What does an antibody meet on this target? Most distinctively, a proline on an exposed loop, touched by both the heavy and the light chain. Around it lie two strands and a helix rich in arginine. The target is a WYL domain-containing protein from Brevibacillus, and the sequence shown may be one domain of it. Every effect on binding described here rests on a computed interface score, not an experiment, and the structures are computed too.

The target sequence: MKYRCAPRVHVRVRDMFDPQTIETAPNGEMTVRTTMADDEWLTGMLLSYGDSVQVLAPDFIRQRIADTAKKMLACYETDQKR

The starting antibody, heavy-chain and light-chain variable domains, each numbered straight through from its first residue: VH: EVQLVESGGGLVQPGGSLRLSCAASGFTFSSYPMNWVRQAPGKGLEWVSYIEYDGSFTYYADSVKGRFTISRDNAKNSLYLQMNSLRAEDTAVYYCARTLPPGDEDGVNGGLDYWGQGTLVTVSS VL: DIVMTQSPLSLPVTPGEPASISCRSSQSLLKSFGYTFLDWYLQKPGQSPQLLIYLASNRASGVPDRFSGSGSGTDFTLKISRVEAEDVGVYYCMQITDTVTFGQGTRLEIK

Predicted structure:
Amino acid sequence: MKYRCAPRVHVRVRDMFDPQTIETAPNGEMTVRTTMADDEWLTGMLLSYGDSVQVLAPDFIRQRIADTAKKMLACYETDQKR
Amino acid sequence: EVQLVESGGGLVQPGGSLRLSCAASGFTFSSYPMNWVRQAPGKGLEWVSYIEYDGSFTYYADSVKGRFTISRDNAKNSLYLQMNSLRAEDTAVYYCARTLPPGDEDGVNGGLDYWGQGTLVTVSS
Amino acid sequence: DIVMTQSPLSLPVTPGEPASISCRSSQSLLKSFGYTFLDWYLQKPGQSPQLLIYLASNRASGVPDRFSGSGSGTDFTLKISRVEAEDVGVYYCMQITDTVTFGQGTRLEIK
Repeated sequence: MKYRCAPRVHVRVRDMFDPQTIETAPNGEMTVRTTMADDEWLTGMLLSYGDSVQVLAPDFIRQRIADTAKKMLACYETDQKR
Repeated sequence: EVQLVESGGGLVQPGGSLRLSCAASGFTFSSYPMNWVRQAPGKGLEWVSYIEYDGSFTYYADSVKGRFTISRDNAKNSLYLQMNSLRAEDTAVYYCARTLPPGDEDGVNGGLDYWGQGTLVTVSS
Repeated sequence: DIVMTQSPLSLPVTPGEPASISCRSSQSLLKSFGYTFLDWYLQKPGQSPQLLIYLASNRASGVPDRFSGSGSGTDFTLKISRVEAEDVGVYYCMQITDTVTFGQGTRLEIK
């Protein structure tokens, strides 16, 4: 699995992932490459970063995150119509 | 007060080596990524190298890759640049500069917010 | 590598008048997680460079509000609303991605 991580979550990413899996660019952006198991904890952890983490691979994880975010947004749009 | 003081510049022949040092004070050195930036006489700025606050990652401009090595000693508050196989085009004033570390939320800066006064390296026959 | 192109390269100005400096990147600098890593630096005669603007539009600490940065994507502008004698020097834009590159510089002079 491969993630891009915003500089603003630098401390969280370094606390969560093995330093050997993290590559940090000069702008503070990080790339994480891991072989972590795909489970519900992983999906919840990735979502906890909001827009500060982008899944780059594999594509099915990318799609799962995107679909969940759309569903989350829809929950609040319904409230606005009252 | 934040201070960065470069040293180790001088005259060297092509193919030679020099080691530059940068002494840091007035801030927690081990919390900041560091850079080397050079300026050839009468020319513009050229970024040379970057090192993460704990030394875990280094980056180099293509023009120096394989010849220059950036390092740091956080216990001594010191940044280094080992320059090997020097060429005439490496003649420049060399500055050390710090990058503000990634902050919370929107606290990110990529800025080189403090610079030293520079040390002159002259590569000439 | 991303090439940063500044214009003009030489900018004579009368004190009290505005000045504008352009910086253009060879690739879009849009958006690492909502950030555009584009800085502006001033090097006054005989001095080390100093940070003026970071993240395209944020003034660094101690920088007067007559300095402002704007732009996104490939086109960026530094504006000085009223030039003062102390603003003389060379202005550089700089991008930061997985590489770091400066523009070639704009020399601001009093006419």

How does the starting antibody sit? In the model, the heavy-chain's second loop reaches Arg14 and His10 on the target's helix and the strand from Ile22 to Ala25. The light-chain's first loop covers Arg4, Cys5 and the stretch from Asp51 to Gln54. Both chains meet at Pro26, the loop proline.

The first step joins three light-chain mutations: F37H, D98I and V100M. Phe37 packs against target Asn27, Val100 against Pro26, and Asp98 only grazes Ala25 and Pro26. Is the trio likely to strengthen binding?

No, it probably weakens it, so the starting antibody remains the running best. The model gives no trustworthy placement for the mutant, so the contacts cannot say why or which mutation matters.

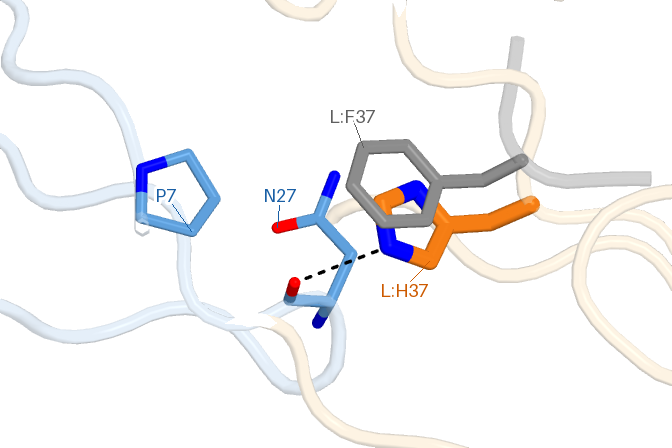
Light-chain F37H, with the old side chain in gray, the new one in orange and target residues Pro7 and Asn27 in blue. Dashes in these pictures mark polar contacts in a single prediction; the text counts only contacts that most of the models share.

Next come heavy-chain Y50F with light-chain F33R and T97G. Tyr50 packs on Pro26, and Thr97 skims the same loop. Phe33 lies against a broad patch from Arg4 to Ala6, Glu29 and Asp51 to Gln54, while its backbone hydrogen-bonds to Arg8. Is this a neutral change as far as binding goes?

No, it's predicted to be detrimental, and the running best stands. Again there is no reliable pose. One plausible factor is that F33R puts a positive charge near Arg4 and Arg8, though the three mutations were not separated.

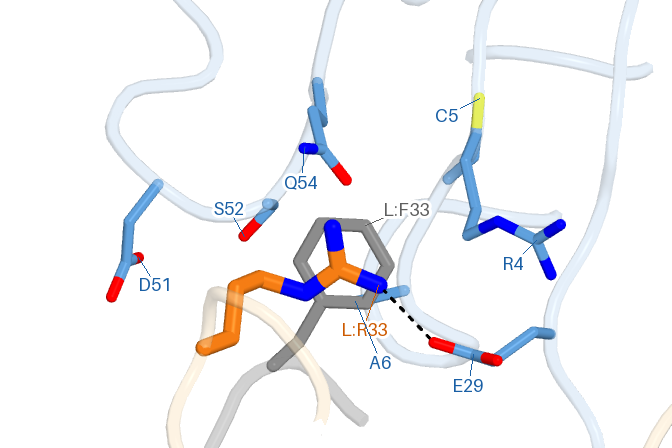
Light-chain F33R beside target residues Arg4, Cys5, Ala6, Glu29, Asp51, Ser52 and Gln54.

Now a single mutation, light-chain K31R. Lys31 has no steady contact with the target. Characterise the binding outcome.

Predicted binding is essentially unchanged, and the mutation is not carried forward. Arg31 does gain a salt bridge with target Glu29, but heavy-chain Tyr53 stops packing on Arg14, which may offset it.

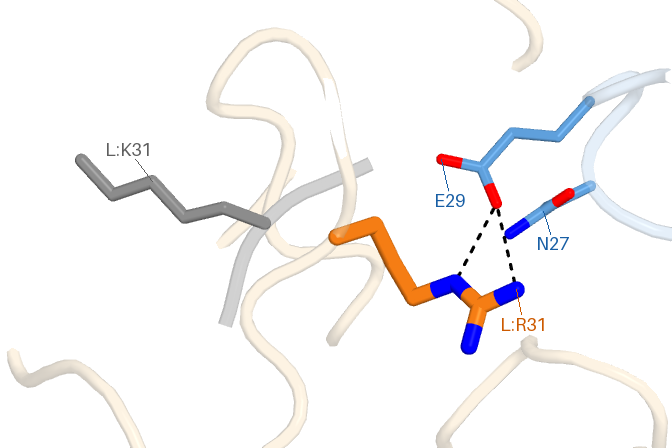
Light-chain K31R near target Asn27 and Glu29, with the old binder laid onto the new pose.

The following step pairs K31R with heavy-chain F57N. Phe57 packs on target Ile22 and Glu23; Lys31 is still without a steady partner. Keep or toss, binding-wise?

Keep; binding is predicted to improve, and both mutations enter the running best. Arg31 again bridges to Glu29, although it also sits near the like-charged Arg4. Asn57 merely brushes Thr24, while heavy-chain Asn109 gains hydrogen bonds at Pro26 and Asn27. Glu52 loses its salt bridge with Arg14. Since K31R alone was flat, the gain seems to need F57N, perhaps because a smaller, polar side chain suits this spot better.

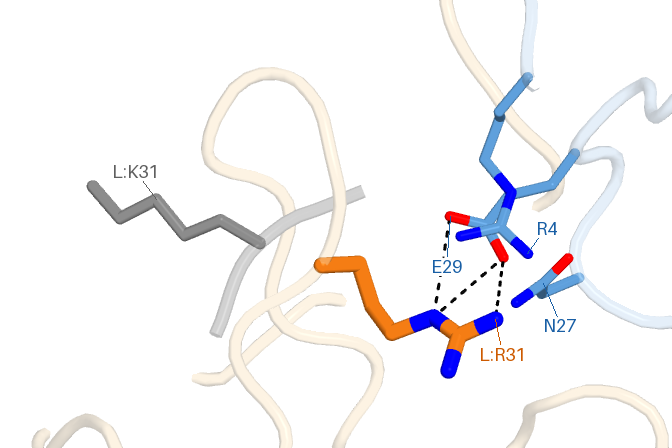
Light-chain K31R near target Arg4, Asn27 and Glu29, with the old binder laid onto the new pose.

Consider light-chain D98E, where Asp98 lightly touches Ala25 and Pro26. Statement: this mutation would impair recognition of the target. True?

Not true; recognition is expected to hold steady, though without a gain, so Asp98 stays. Glu98 forms a salt bridge with target Arg4 but also comes close to Glu29, and the attraction and repulsion may roughly cancel.

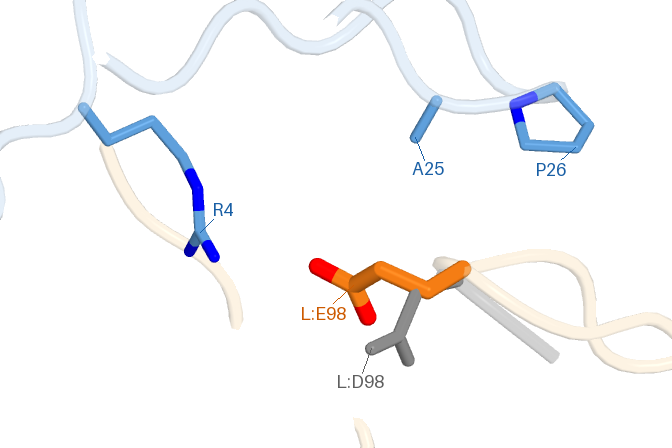
Light-chain D98E near target Arg4, Ala25 and Pro26.

Heavy-chain E52L replaces an acid that, in the running best, packs on Thr24 and no longer bridges to Arg14. Is it likely to strengthen binding?

Yes, likely, and Leu52 joins the running best. It keeps the packing on Thr24. Nearby, Tyr53 now hydrogen-bonds to His10 and Asp54 forms a salt bridge with Arg14, while Asn109 gives up its hydrogen bonds. Leucine probably suits the spot because it packs without burying an unpaired charge.

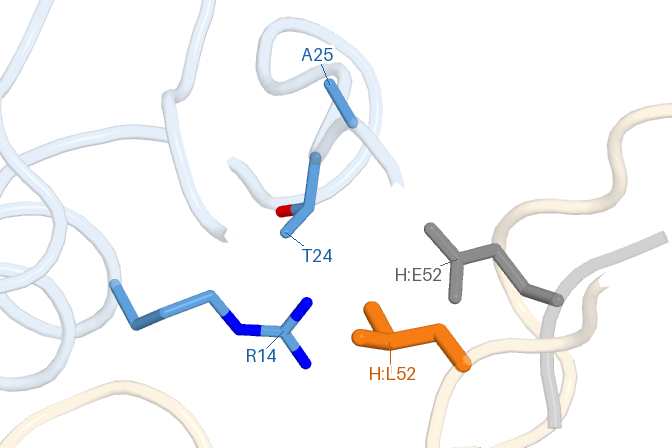
Heavy-chain E52L near target Arg14, Thr24 and Ala25.

Two heavy-chain mutations follow: L52M and Y59F. Leu52 packs on Thr24; Tyr59 packs on Thr24, Ala25 and Pro26, and its side chain hydrogen-bonds to the backbone of Thr24. Is the pair a neutral change?

No, it's predicted to be detrimental, so neither is kept. Met52 and Phe59 preserve the packing, but Phe59 has no hydroxyl and the hydrogen bond disappears. That loss is a likely contributor, though L52M could share the blame.

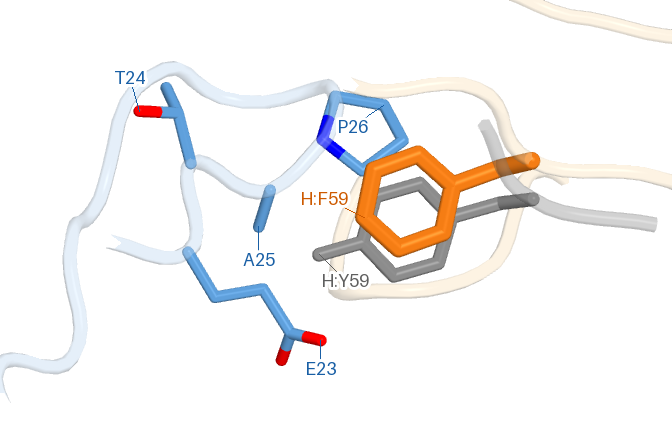
Heavy-chain Y59F near target Glu23, Thr24, Ala25 and Pro26.

Tyr59 changes again, this time to histidine, as heavy-chain Y59H joins light-chain F37Q. Tyr59 has the contacts just described, and Phe37 packs on Asn27. Characterise the binding outcome.

Strongly impaired binding, by prediction; the running best is untouched. Yet His59 keeps the hydrogen bond to Thr24's backbone and the packing on Ala25 and Pro26, and Gln37 still packs on Asn27. The contacts do not explain so large a drop.

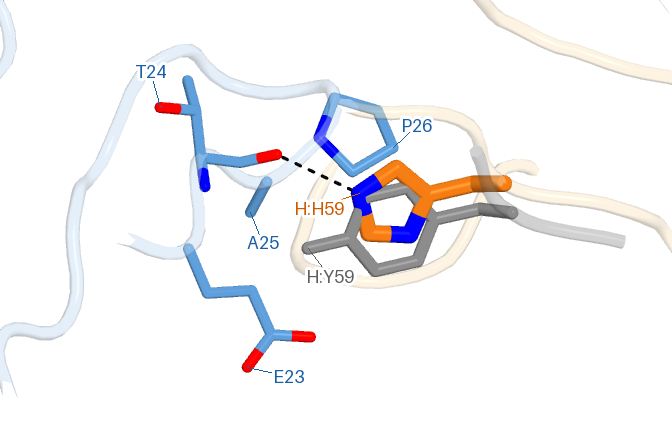
Heavy-chain Y59H near target Glu23, Thr24, Ala25 and Pro26.

Heavy-chain L52N and P102F come together. Leu52 packs on Thr24, and Pro102 on His10. Keep or toss?

Toss; binding is predicted to worsen. Phe102 spreads over His10, Asn27 and Gly28, but Asn52 hardly meets Thr24, and both Tyr53's hydrogen bond to His10 and Asp54's salt bridge to Arg14 vanish. Those losses may outweigh the added aromatic packing, whichever mutation causes them.

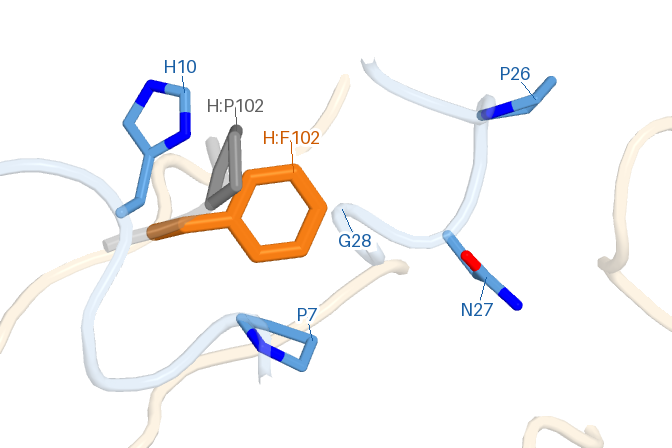
Heavy-chain P102F near target Pro7, His10, Pro26, Asn27 and Gly28.

Heavy-chain D104E lengthens an acid that has no steady contact with the target. Statement: it would impair recognition. True?

Not true; recognition is predicted to stay steady, and the running best keeps Asp104. Glu104 finds no steady partner either, and its charge is the same, so a flat result is unsurprising.

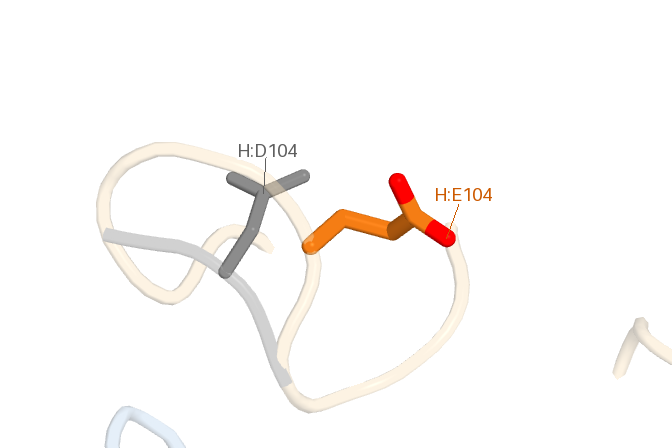
Heavy-chain D104E, with no target residue close enough to be drawn.

Light-chain F33L tests the broad contact on its own. Phe33 packs on Arg4, Cys5, Ala6 and Asp51 through Gln54. Is leucine likely to strengthen binding?

No, it probably weakens it, and Phe33 stays. Leu33 covers most of the same patch but loses Asp51, and Asp54's salt bridge with Arg14 goes as well. Leucine is smaller and not aromatic, so it probably fills the site less well.

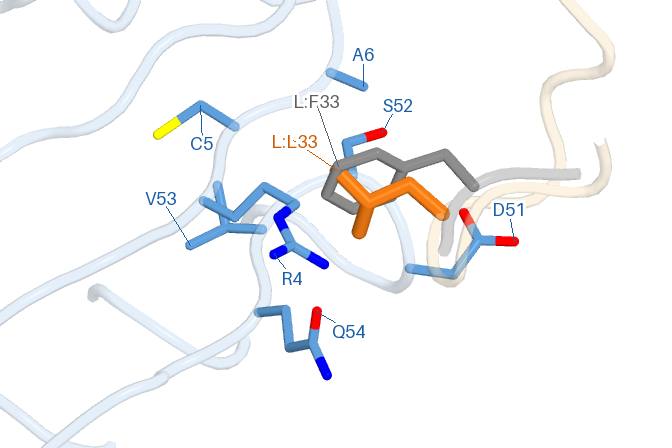
Light-chain F33L near target Arg4, Cys5, Ala6, Asp51, Ser52, Val53 and Gln54.

Another replacement for Phe33, light-chain F33M, arrives with light-chain I96Y and heavy-chain V108I. Ile96 packs on Pro26 and Asn27, with a backbone hydrogen bond to Asn27; Val108 packs on Pro7. Is this a neutral change?

No, it's predicted to be highly detrimental, and nothing is carried forward. The mutant has no dependable pose, so the damage cannot be divided among the three, though losing the aromatic ring at 33 may again contribute.

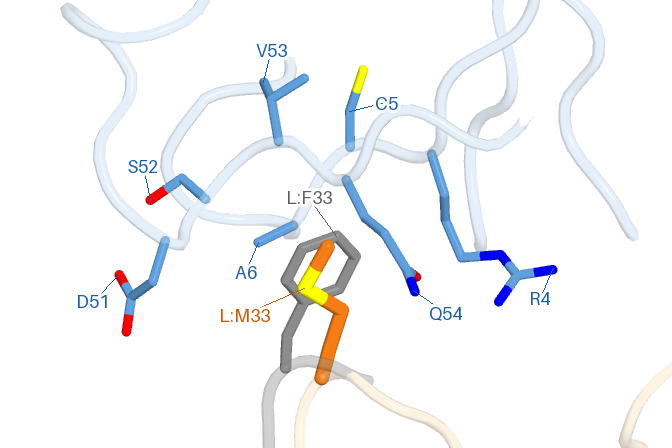
Light-chain F33M near target Arg4, Cys5, Ala6, Asp51, Ser52, Val53 and Gln54.

What of heavy-chain Y53R and S56D with light-chain Y35L? Tyr53 packs on and hydrogen-bonds to His10, Ser56 grazes Arg14, and Tyr35 packs on Pro7 and hydrogen-bonds to Arg8. Characterise the binding outcome.

Severely impaired binding is predicted, and the running best remains. No pose can be trusted here, but leucine cannot replace Tyr35's side-chain hydrogen bond, which may be part of the cost.

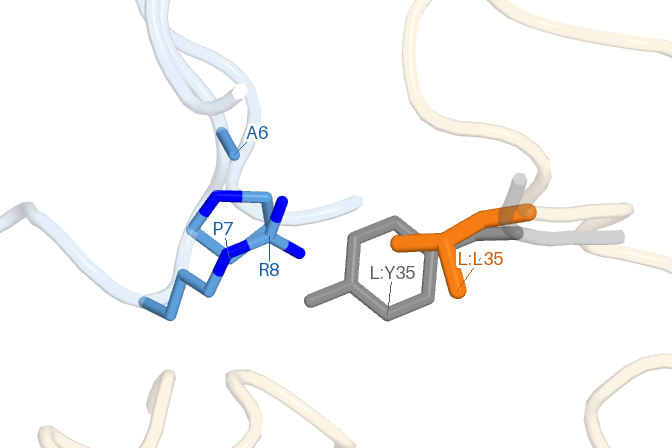
Light-chain Y35L near target Ala6, Pro7 and Arg8.

Tyr35 and Ser56, with those same contacts, change differently in light-chain Y35V and heavy-chain S56L. Keep or toss, binding-wise?

Toss; predicted binding worsens. Val35 has no steady contact with the target, and Leu56 only brushes Pro19. Losing tyrosine's packing and hydrogen bond is the likelier reason, but S56L is not cleared.

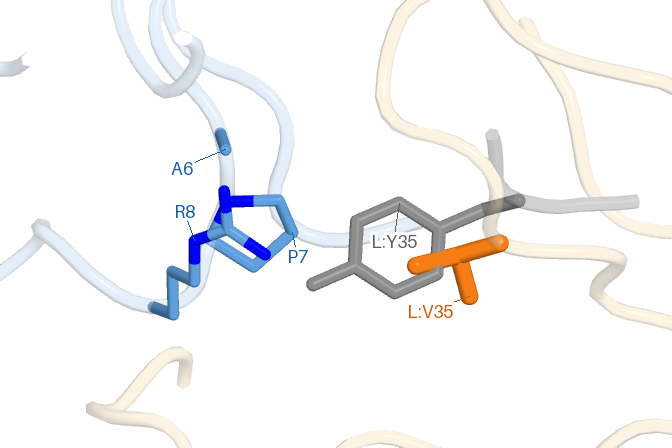
Light-chain Y35V near target Ala6, Pro7 and Arg8.

Three heavy-chain mutations now share the third loop: P102V, D104E and V108T. Pro102 packs on His10, Val108 on Pro7, and Asp104 on nothing steadily. Statement: the trio would impair recognition. True?

Not true; recognition is predicted to improve, and all three join the running best. Val102 makes no steady contact, and Glu104 and Thr108 touch only lightly. Instead, their neighbors engage: Glu105 packs on Val11, Asp106 on Arg8, and Gly107 pairs backbone to backbone with Pro7. D104E alone was flat, so the gain probably needs P102V, V108T or the combination.

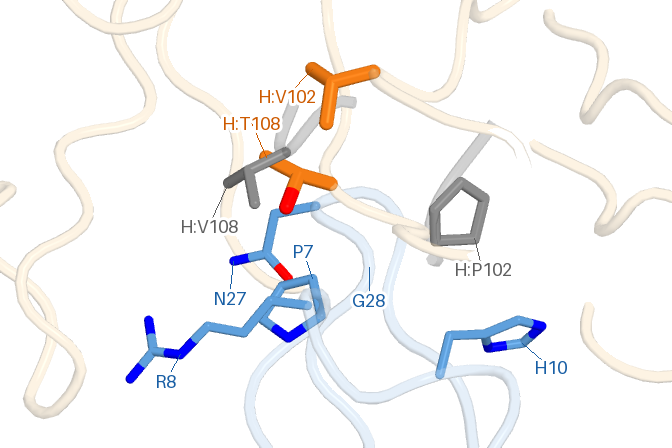
Heavy-chain V108T and P102V near target Pro7, Arg8, His10, Asn27 and Gly28.

Heavy-chain G107A is combined with light-chain R31K and F37I. Gly107 has its backbone bond to Pro7, Arg31 its salt bridge to Glu29, and Phe37 its packing on Asn27. Is the set likely to strengthen binding?

No, it probably weakens it, so all three are dropped. Ala107 packs on Pro7 and His10 but loses the backbone bond, Lys31 barely reaches Glu29, and Ile37 still packs on Asn27. Asp54 regains Arg14, yet Asn109 loses its backbone bond to Asn27. No single culprit can be named, particularly as lysine and arginine scored alike at 31 earlier.

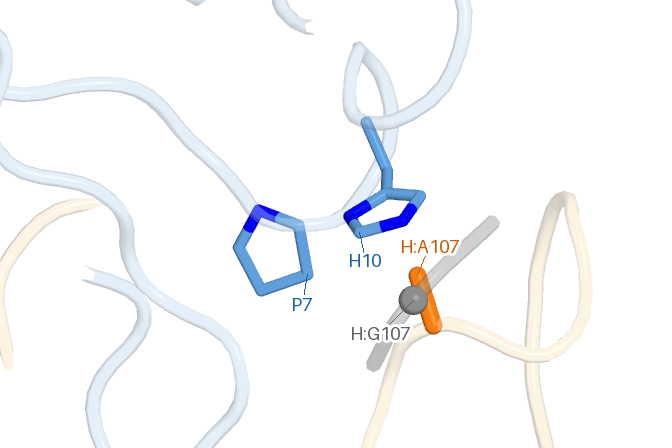
Heavy-chain G107A near target Pro7 and His10.

Heavy-chain D106G removes an acid that packs on Arg8, while light-chain S32P replaces a serine that just touches Gln54. Is this a neutral change?

No, it's predicted to be beneficial, and both mutations enter the running best. Gly106 has no steady contact, but Glu104 and Glu105 now pack on Arg8, Asp54 recovers its salt bridge with Arg14, and Pro32 packs on Arg4. The two glutamates may make up for the lost aspartate; the share owed to each mutation is unknown.

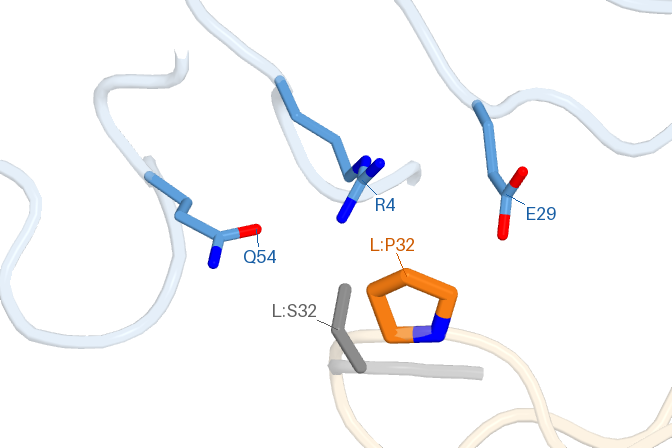
Light-chain S32P near target Arg4, Glu29 and Gln54.

Which design is best overall? The one just reached, predicted to be far better than the start. It carries heavy-chain E52L, F57N, P102V, D104E, D106G and V108T, and light-chain K31R and S32P.

The best design, heavy-chain and light-chain: VH: EVQLVESGGGLVQPGGSLRLSCAASGFTFSSYPMNWVRQAPGKGLEWVSYILYDGSNTYYADSVKGRFTISRDNAKNSLYLQMNSLRAEDTAVYYCARTLPVGEEGGTNGGLDYWGQGTLVTVSS VL: DIVMTQSPLSLPVTPGEPASISCRSSQSLLRPFGYTFLDWYLQKPGQSPQLLIYLASNRASGVPDRFSGSGSGTDFTLKISRVEAEDVGVYYCMQITDTVTFGQGTRLEIK

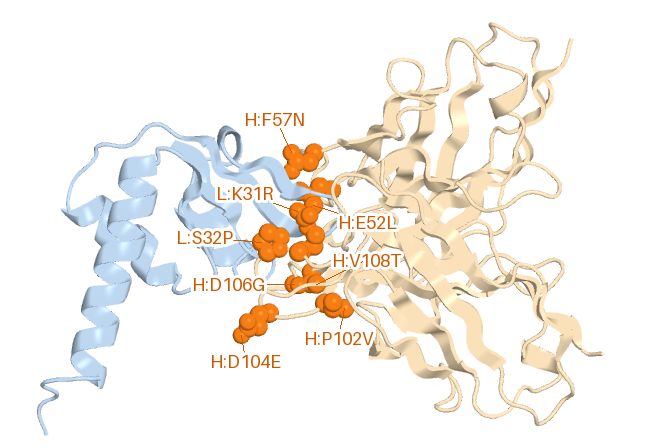
The whole final complex, with the target in pale blue, the binder in pale orange and the side chains that differ from the start as orange spheres.

So what does this target want from a binder? The predictions favor an aromatic light-chain anchor above all: Phe33 over the Arg4 to Ala6 and Asp51 to Gln54 patch, where leucine alone costs binding and arginine and methionine appear only in losing sets. They also favor light-chain Tyr35 for Arg8 and Pro7, and heavy-chain Tyr59 for Thr24 to Pro26. Every replacement tried at those two positions did worse, though always in company. The same holds for light-chain Phe37 at Asn27.

On the heavy-chain, position 52 seems to want a leucine on Thr24 rather than an acid, and position 57 a small polar asparagine. Acids pay where they meet the helix and its arginines: Asp54 at Arg14, and Glu105, which in the best model bridges to Arg12. More acid is not always better, since D106G belongs to a winning pair.

What is best avoided? Trimming or charging the Phe33 anchor, giving up Tyr35's polar contact, and counting on one new salt bridge to raise affinity: K31R and D98E each gained one and were predicted to change nothing.